# Substitutions in an antibody Fv modelled against a grass LRR protein

The target is a disease resistance R13L4/SHOC-2-like LRR domain-containing protein from Poaceae, possibly just one domain of it: MGINKRNSQELCSAIGRLSSLESLSLQSDGETGLSGHLDGLSSPPENLQSLKLIGNLVKLPEWIKGLKNLMKLKLEGSRISEHDAAVQVLGNLPNLATLRLLHDSFVGEEVRFSFSLCPEAFPSLKVLELNCIRNLKSVGFEGAAPKLELLQYSRGMGSPSVGLFSGLPYLLLSLKEFMLHWSDWRDTEFVEYLRGQLAENQNVPVLKR

The starting Fv: VH: EVQLLESGGGLVQPGGSLRLSCAASGFDLSSGAMSWVRQAPGKGLEWVSAIYGKSNNTYYADSVKGRFTISRDNSKNTLYLQMNSLRAEDTAVYYCAKEDDDNVYWGQGTLVTVSS VL: DIQMTQSPSSLSASVGDRVTITCRASQSISYYLNWYQQKPGKAPKLLIYAAKLLGSGVPSRFSGSGSGTDFTLTISSLQPEDFATYYCQQGFTEDTYTFGQGTKVEIK

A model of the two together, with the target as the first chain:
């Protein structure tokens, strides 16, 4: 189903009237996707705990920063190109516990995630999934995500760069598991890099499939 | 431009040997996954072998294990398949393939015929 | 090894038709499934990887869906150039790849 300017205004108005809404899932296919159609939401549902956005956004909607109760966010196909701006908004969400960045959620010739863009970023984050993000070059956790317990990673195809993740030995002091997609286990150099990094982490997180 | 070019196919008797080559241009063979995939005349695709990563971890289908050896020479940007103890059922077009971020590149194929 | 079964083995359709091809894995492979197109006398081409991502340069009329054991390739509006054989392939296990037996699409 497609979203256009007329029905997006009606959709935003309807969402704004649902003050008790705890879960919202929106999907729109194609190049237009959800792009520009969610900007009319002036009063986000304050009780929203789970949000799933599937389809082209280009930019993270401004109203997301007001979702103080949001615990779960899933982005797929959103094609966000302003990486730092989006990560900074998400890092300030006080209750965000699960963040899933899936197939083409972020795009660009070089995708870099600096999860420490703001002081005490991602204060409640426990689960982070990075799945099939093309051109992902770096993921850093310098002083961020103090409660992160599970990090899941899959490139989907190809080989990840050695050194893709930084901060694993001395940061992420709650990390219990690193789940690596089985196809990346074929890359013994990357696997041994991760093993070495995780072995120096005080929790000795388990590297699993 | 990314290209893979197979060579070394031909007619060989059962029990014989051949070495296939796959020359690459436009990308670096030293990282990522490379595969050999074969297709017997009129049949579907069958994976044969793969080599992964800079450590050159190798994997083989059961039908060729112990007879075929995959390798690569990074200085020549070339993938090889050494085929020993060839059998009639090894007759096929042999393709090399390379995974990249959002594509799999294939060569044009080289025909191997195992016949008396 | 994981067995991959495609359905149907062949079909005929007209230009403009919506075509659906299915692929079933003998055990869960999550979303680690690729779709390939092969025209007569040519090497295969990647259409879909990771069950639903379009390969480079692939027209948007192609789409993939599914996870676990049941997967679908859809051509929303069949074009004359889509006459080909289509293969699914699992890449879930560390040490093997497995292709489906193929689905031949004939255009009337």
């Amino acid at each position: 189903m497609g979203i256009n300017k007329r029905n997006s205004q009606e959709l935003c108005s309807a969402i704004g009237r649902l003050s008790s809404l705890e879960s919202l899932s929106l999907q729109s296919d194609g190049e237009t996707g959800l792009s520009g159609h969610l900007d009319g939401l002036s009063s986000p549902p304050e009780n929203l705990q789970s949000l799933k956005l599937i389809g082209n956004l280009v930019k993270l909607p401004e109203w997301i920063k007001g979702l103080k109760n949001l615990m779960k966010l899933k982005l797929e196909g959103s094609r966000i190109s302003e990486h730092d701006a989006a990560v900074q908004v998400l890092g300030n969400l006080p209750n965000l516990a699960t963040l899933r960045l899936l197939h083409d959620s972020f795009v660009g010739e070089e995708v870099r995630f600096s999860f420490s863009l703001c002081p005490e970023a991602f204060p409640s984050l426990k689960v982070l999934e990075l799945n099939c993000i093309r051109n992902l070059k770096s993921v850093g956790f310098e002083g961020a995500a103090p409660k992160l317990e599970l990090l899941q990673y899959s490139r989907g195809m190809g080989s990840p760069s050695v050194g893709l993740f930084s901060g694993l030995p001395y940061l992420l002091l709650s990390l219990k598991e690193f789940m690596l997609h089985w196809s990346d286990w074929r890359d013994t150099e990357f696997v041994e890099y991760l093993r070495g990094q995780l072995a120096e982490n005080q929790n000795v997180p388990v590297l699993k499939r | 431009e990314v290209q893979l070019l197979e060579s070394g196919g031909g007619l060989v008797q059962p029990g014989g040997s051949l070495r296939l080559s796959c020359a690459a241009s436009g990308f670096d063979l030293s990282s990522g996954a490379m595969s050999w995939v074969r297709q017997a005349p009129g049949k579907g695709l069958e994976w044969v072998s793969a080599i992964y990563g800079k450590s050159n971890n190798t994997y083989y289908a059961d039908s060729v294990k112990g007879r075929f050896t995959i390798s690569r020479d990074n200085s020549k940007n070339t993938l090889y398949l050494q085929m020993n103890s060839l059998r009639a059922e090894d007759t096929a077009v042999y393709y090399c393939a390379k995974e990249d971020d959002d594509n799999v590149y294939w060569g044009q194929g080289t025909l191997v015929t195992v016949s008396s | 090894d994981i067995q991959m079964t495609q359905s149907p083995s062949s079909l005929s359709a007209s230009v403009g038709d919506r075509v659906t091809i299915t692929c079933r894995a003998s055990q869960s492979i999550s979303y680690y499934l690729n779709w390939y197109q092969q025209k007569p006398g040519k090497a295969p081409k990647l259409l879909i990887y990771a069950a639903k991502l379009l390969g480079s340069g692939v027209p948007s009329r192609f789409s993939g869906s599914g996870s676990g054991t049941d997967f679908t390739l859809t051509i929303s509006s069949l074009q004359p150039e889509d006459f080909a054989t289509y293969y699914c392939q699992q890449g879930f296990t560390e040490d093997t790849y497995t292709f489906g037996q193929g689905t031949k699409v004939e255009i009337k």

The site spans loops around target H103, C132, R134 and R155 to S159, and continues past H181 to helical residues including W182, R186 and E189. Binder residues carry VH or VL, target residues have no chain label, and numbering is sequential along each chain. Every structure and outcome here is computed rather than measured.

## VH S55K and VL T93K

VH S55, in CDR-H2, only grazes T188, while VL T93, in CDR-L3, has a backbone hydrogen bond with R186. For binding to the target, the pair is predicted to be beneficial, and this mutant becomes the best design so far.

VH K55 forms a salt bridge with E192. VL K93 keeps the backbone bond and lies against W182, and VL E94 now rests against R186. Lysine offers both a charged tip and an aliphatic stem, so either substitution could be responsible.

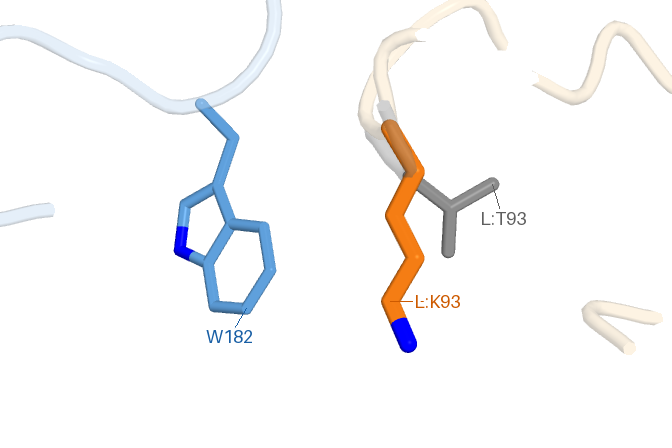
VL T93K near target W182, with the old side chain in gray, the new one in orange and the target in blue. Each close-up shows one of several predicted models, with close polar atoms joined by dashes; only those that persist from model to model count as bonds in the text.

## VH Y52H and VH D101E

VH Y52 hydrogen-bonds to S159 and the G158 backbone and leans on R186 and D187. VH D101, in CDR-H3, pairs with R155. With these substitutions, the binder likely ranks alongside the best design so far, and neither is kept.

VH H52 retains only the R186 contact. The longer VH E101 holds the salt bridge and reaches the N135 backbone, so gains and losses may cancel.

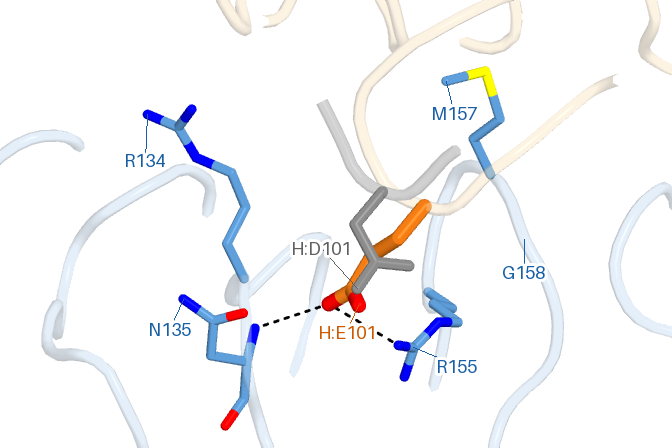
VH D101E with target R134, N135, R155, M157 and G158.

## VL A50E and VL Y97W

VL A50, in CDR-L2, sits against C132 and has a backbone hydrogen bond with H103. VL Y97 lies along R186 and hydrogen-bonds to it. The combination is a large predicted loss for binding and is dropped.

The mutant has no reliable modelled pose, so there are no new contacts to read. Glutamate may crowd the alanine's niche, or tryptophan may disturb the fit around R186.

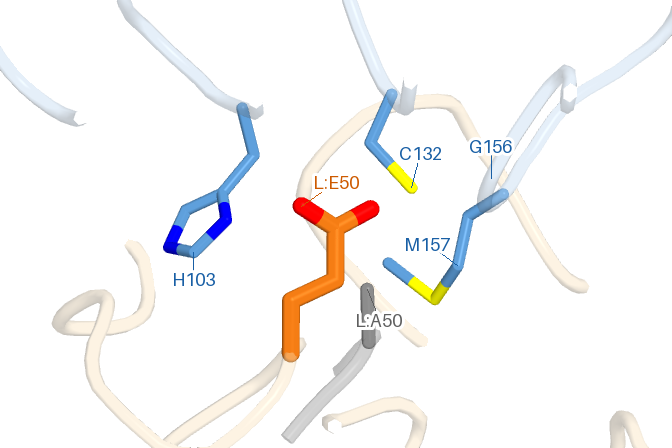
VL A50E with target H103, C132, G156 and M157.

## VL A50W and VL K52Q

VL A50 again starts beside H103 and C132, while VL K52 touches H103 and forms a salt bridge with E76. This mutant is predicted to be far looser than the best design so far and is discarded.

Again the Fv cannot be placed with confidence. Both failed mutants enlarge VL A50, suggesting little room there, but neither isolates it, and this one also removes the charge facing E76.

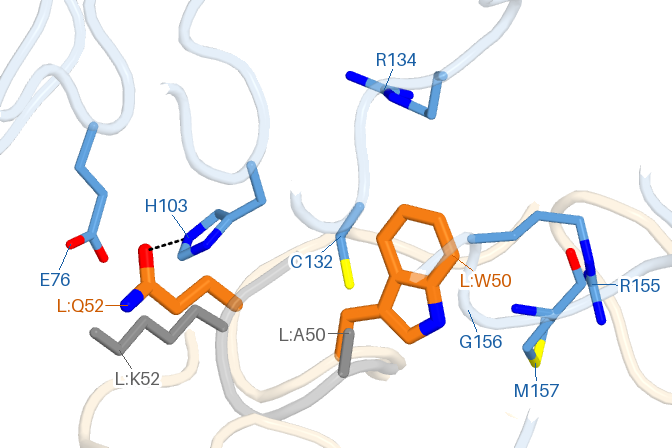
VL A50W and VL K52Q with target E76, H103, C132, R134 and M157.

## VL Y31F and VL E94T

VL Y31, in CDR-L1, rests against H103. VL E94 contacts R186, including through a backbone hydrogen bond, and pairs with R209. With both substitutions applied, binding is expected to be maintained, and the best design so far stands.

VL F31 spreads across H103, N131, C132 and S154. VL T94 keeps R186 but gives up R209, and CDR-L3 loses contacts with W182 and S183. Better ring packing may offset those losses.

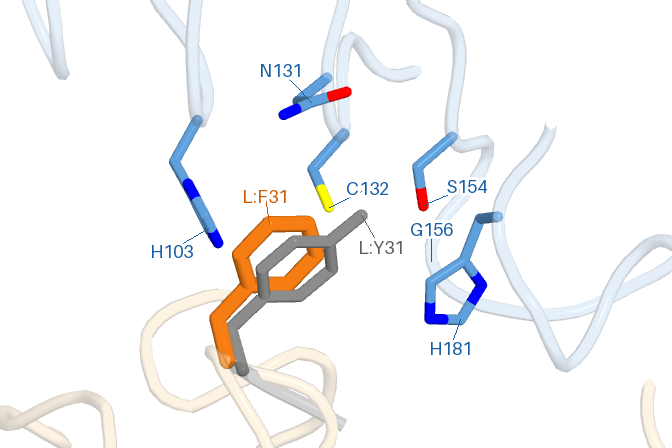
VL Y31F with target H103, N131, C132, S154 and H181.

## VH Y52D and VL F92Y

VH Y52 spans G158, S159, R186 and D187. VL F92 lies against H181 and W182, and its backbone hydrogen-bonds to that of S183. The prediction is essentially no change in binding, so neither is adopted.

VH D52 trades the tyrosine's hydrogen bonds for a salt bridge with R186, which may compensate. VL Y92 stays against H181 and has a backbone hydrogen bond with W182, but loses the one with S183.

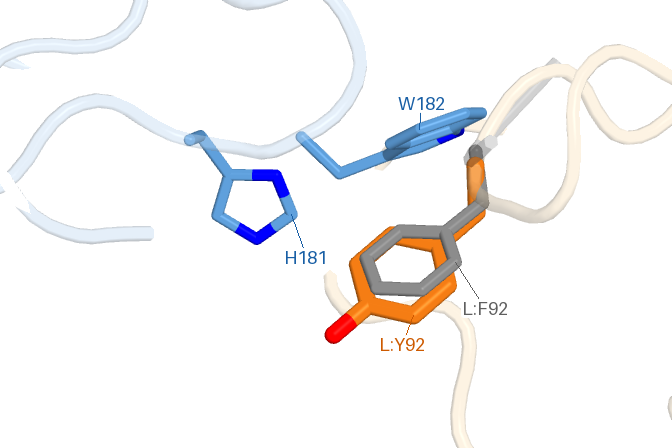
VL F92Y with target H181 and W182.

## VL Y49M

VL Y49, a framework residue, covers R134 and M157 and hydrogen-bonds to R134. For binding, methionine is predicted to be neutral, and tyrosine stays.

VL M49 touches both residues without the hydrogen bond. Nonpolar contact with the arginine's stem and the target methionine appears to be enough.

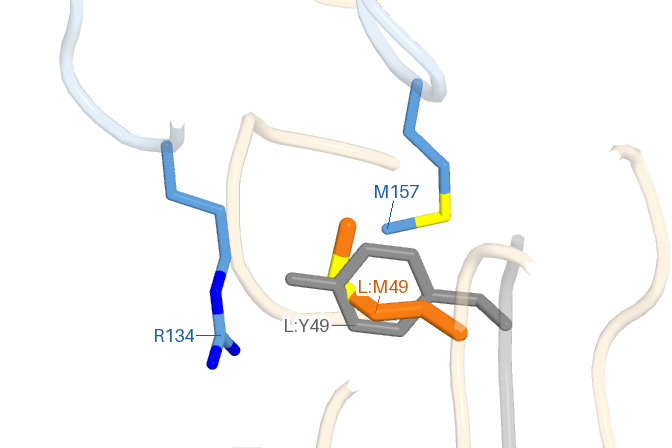
VL Y49M with target R134 and M157.

## VH E99D

VH E99, in CDR-H3, lies against M157 and hydrogen-bonds to the G158 backbone. With aspartate, the binder likely ranks below the best design so far, so glutamate remains.

VH D99 still touches M157 but loses the hydrogen bond. The charge is unchanged, so the likely problem is reach: aspartate is a methylene shorter.

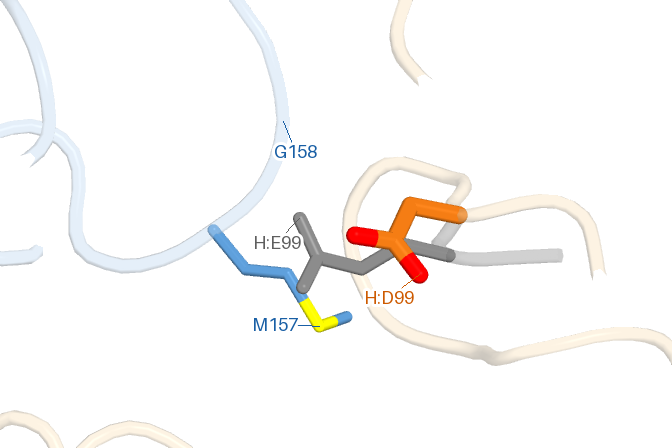
VH E99D with target M157 and G158.

## VH D101Q

VH D101 forms its salt bridge with R155. Glutamine is binding-neutral in the prediction and is not taken forward.

VH Q101 merely brushes N135, K137, R155 and M157. The ion pair seems to contribute little, perhaps because water competes well for both charges.

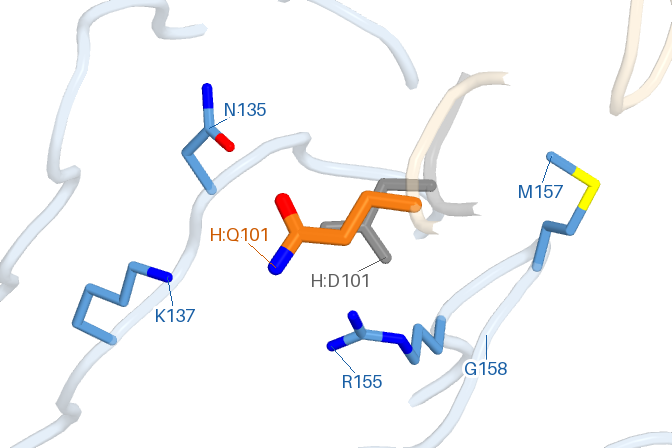
VH D101Q with target N135, K137, R155, M157 and G158.

## VL L53H

VL L53, in CDR-L2, sits against H103 and D104. The histidine mutant is predicted to be looser than the best design so far and is set aside.

VL H53 hydrogen-bonds to H103 but leaves D104. Elsewhere, VH E99 and VH V104 lose M157 and VL Y31 loses H103, although CDR-H3 gains contacts with R134 and N135. The polar ring may shift the Fv, costing more packing than the new bonds repay.

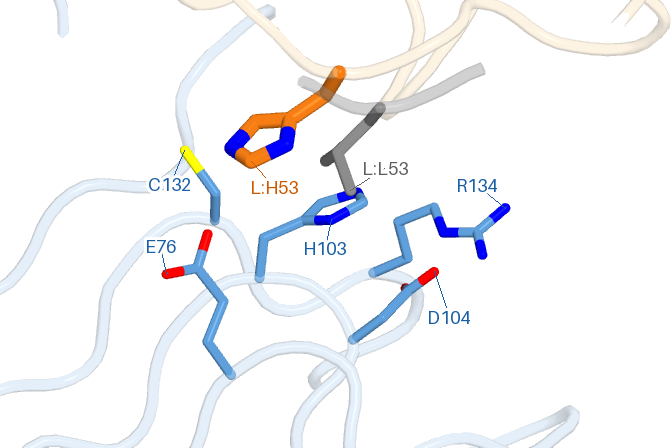
VL L53H with target E76, H103, D104, C132 and R134.

## VL Y31R

VL Y31 has its ring against H103. With arginine in its place, predicted binding is greatly reduced, and the substitution is rejected.

VL R31 hydrogen-bonds to N131 but abandons H103. VL A50 also loses H103, VL L53 loses D104 and VL Y32 loses S183. A flexible, charged chain seems a poor replacement for an aromatic face here.

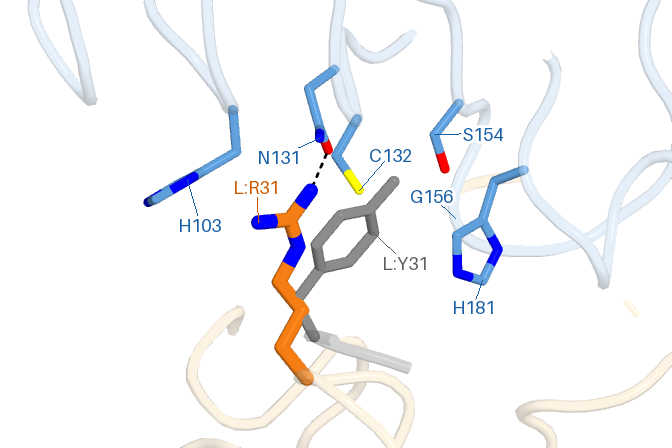
VL Y31R with target H103, N131, C132, S154 and H181.

## VL Y31W

The starting point is again VL Y31 against H103. The predicted call is that tryptophan enhances binding, making this mutant the best design so far.

VL W31 reaches across H103, N131, C132 and H181, while VL F92 gives up H181. The broad indole probably fills this surface more completely than a single ring. That fits the loss with arginine and the unchanged result with phenylalanine, though the latter came with a second substitution.

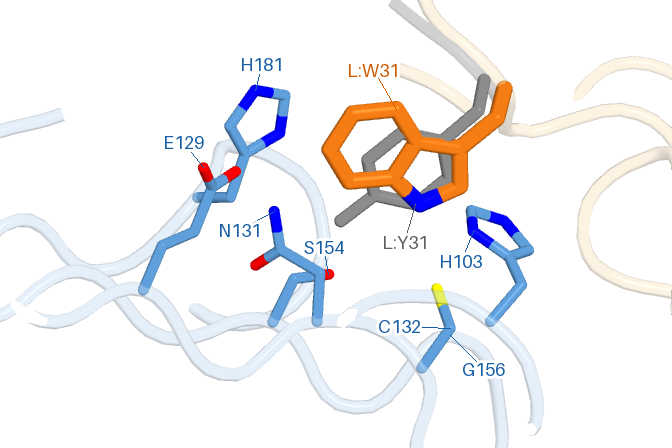
VL Y31W with target H103, N131, C132, S154 and H181.

## VL Y49H

In the current design, VL Y49 lies over R134 and M157. For binding, histidine is predicted to be detrimental, and it is not kept.

VL H49 touches the same residues, so its own contacts do not explain the drop. Elsewhere VL W31 loses H181 and VL L53 loses C132. Since methionine is tolerated, histidine may simply be too polar for this patch.

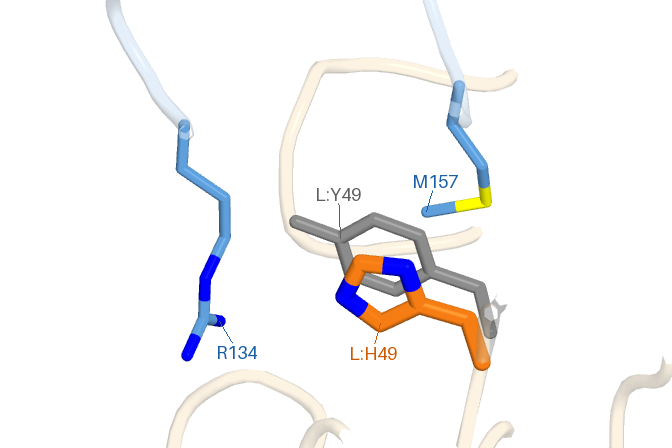
VL Y49H with target R134 and M157.

## VL Y32S and VL E94P

VL Y32 hydrogen-bonds to S154 and H181 and rests against H181 and S183. VL E94 touches R186 and pairs with R209. With these substitutions, the binder likely ranks above the best design so far, and both are carried forward.

VL S32 makes only glancing contact with H181 and S183, but VL S30 now hydrogen-bonds to H181, and VL W31 to N131. VL P94 lies against W182 and R186. Removing the tyrosine may let CDR-L1 settle around the tryptophan, and proline may stiffen CDR-L3, but their contributions cannot be separated.

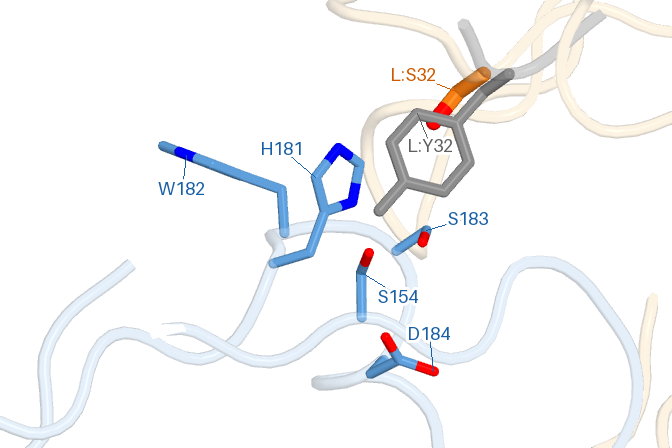
VL Y32S with target S154, H181, W182, S183 and D184.

## VH E99W and VL L53A

VH E99 now pairs with R186 as well as contacting M157 and the G158 backbone. VL L53 touches H103, D104 and R134. The combination is a predicted loss for binding and is dropped.

VH W99 keeps only M157 and VL A53 only H103, while VL W31 loses H103 and N131. Either substitution could be the cause, since each position has already fared worse when changed alone.

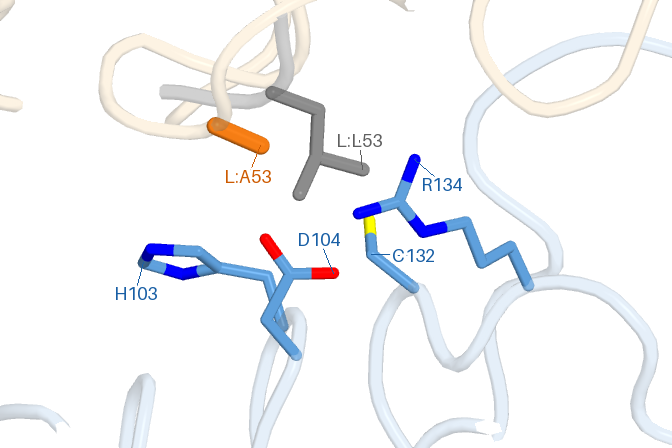
VL L53A with target H103, D104, C132 and R134.

## The resulting design

The best design overall carries VH S55K with VL Y31W, Y32S, T93K and E94P: VH: EVQLLESGGGLVQPGGSLRLSCAASGFDLSSGAMSWVRQAPGKGLEWVSAIYGKKNNTYYADSVKGRFTISRDNSKNTLYLQMNSLRAEDTAVYYCAKEDDDNVYWGQGTLVTVSS VL: DIQMTQSPSSLSASVGDRVTITCRASQSISWSLNWYQQKPGKAPKLLIYAAKLLGSGVPSRFSGSGSGTDFTLTISSLQPEDFATYYCQQGFKPDTYTFGQGTKVEIK

It is predicted to bind far better than the starting Fv, with a confidently modelled interface.

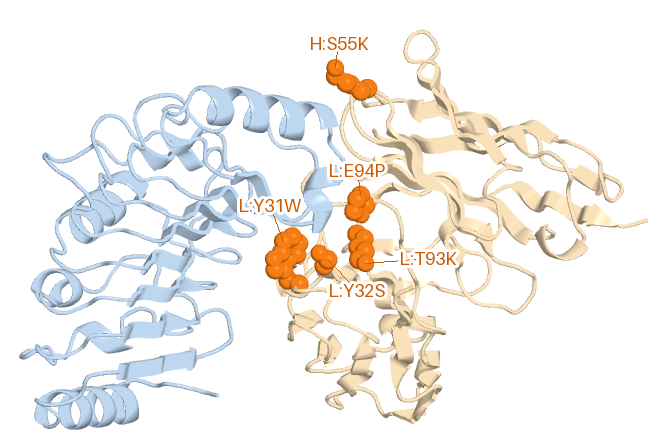
The final complex, with the target in pale blue, the binder in pale orange and side chains that differ from the start as orange spheres.

## What this target wants from a binder

The predictions favor a broad aromatic at VL 31, where tryptophan ends up covering H103, N131, C132, S154, G156 and H181. Beside it, they favor nonpolar side chains: leucine at VL 53 against H103, D104 and R134, and tyrosine or methionine at VL 49 over R134 and M157. At VH 99 they favor glutamate, long enough to reach the G158 backbone and R186.

R186 is also surrounded by VH Y52, N57 and Y59 and by VL P94 and Y97, while VL F92, K93 and P94 cover W182. Serine at VL 32 with proline at VL 94 is favored as a pair, as are the lysines at VH 55 and VL 93, although VH K55 has no clear contact in the final model. VH 101 tolerates losing its charge, and VH 52 appears adaptable within the pairs tried.

The predictions argue against arginine at VL 31, histidine at VL 49 or VL 53, and shortening VH E99. With less certainty, because the substitutions came in pairs, they also favor keeping VL A50 small and leaving VL K52 and VL Y97 in place.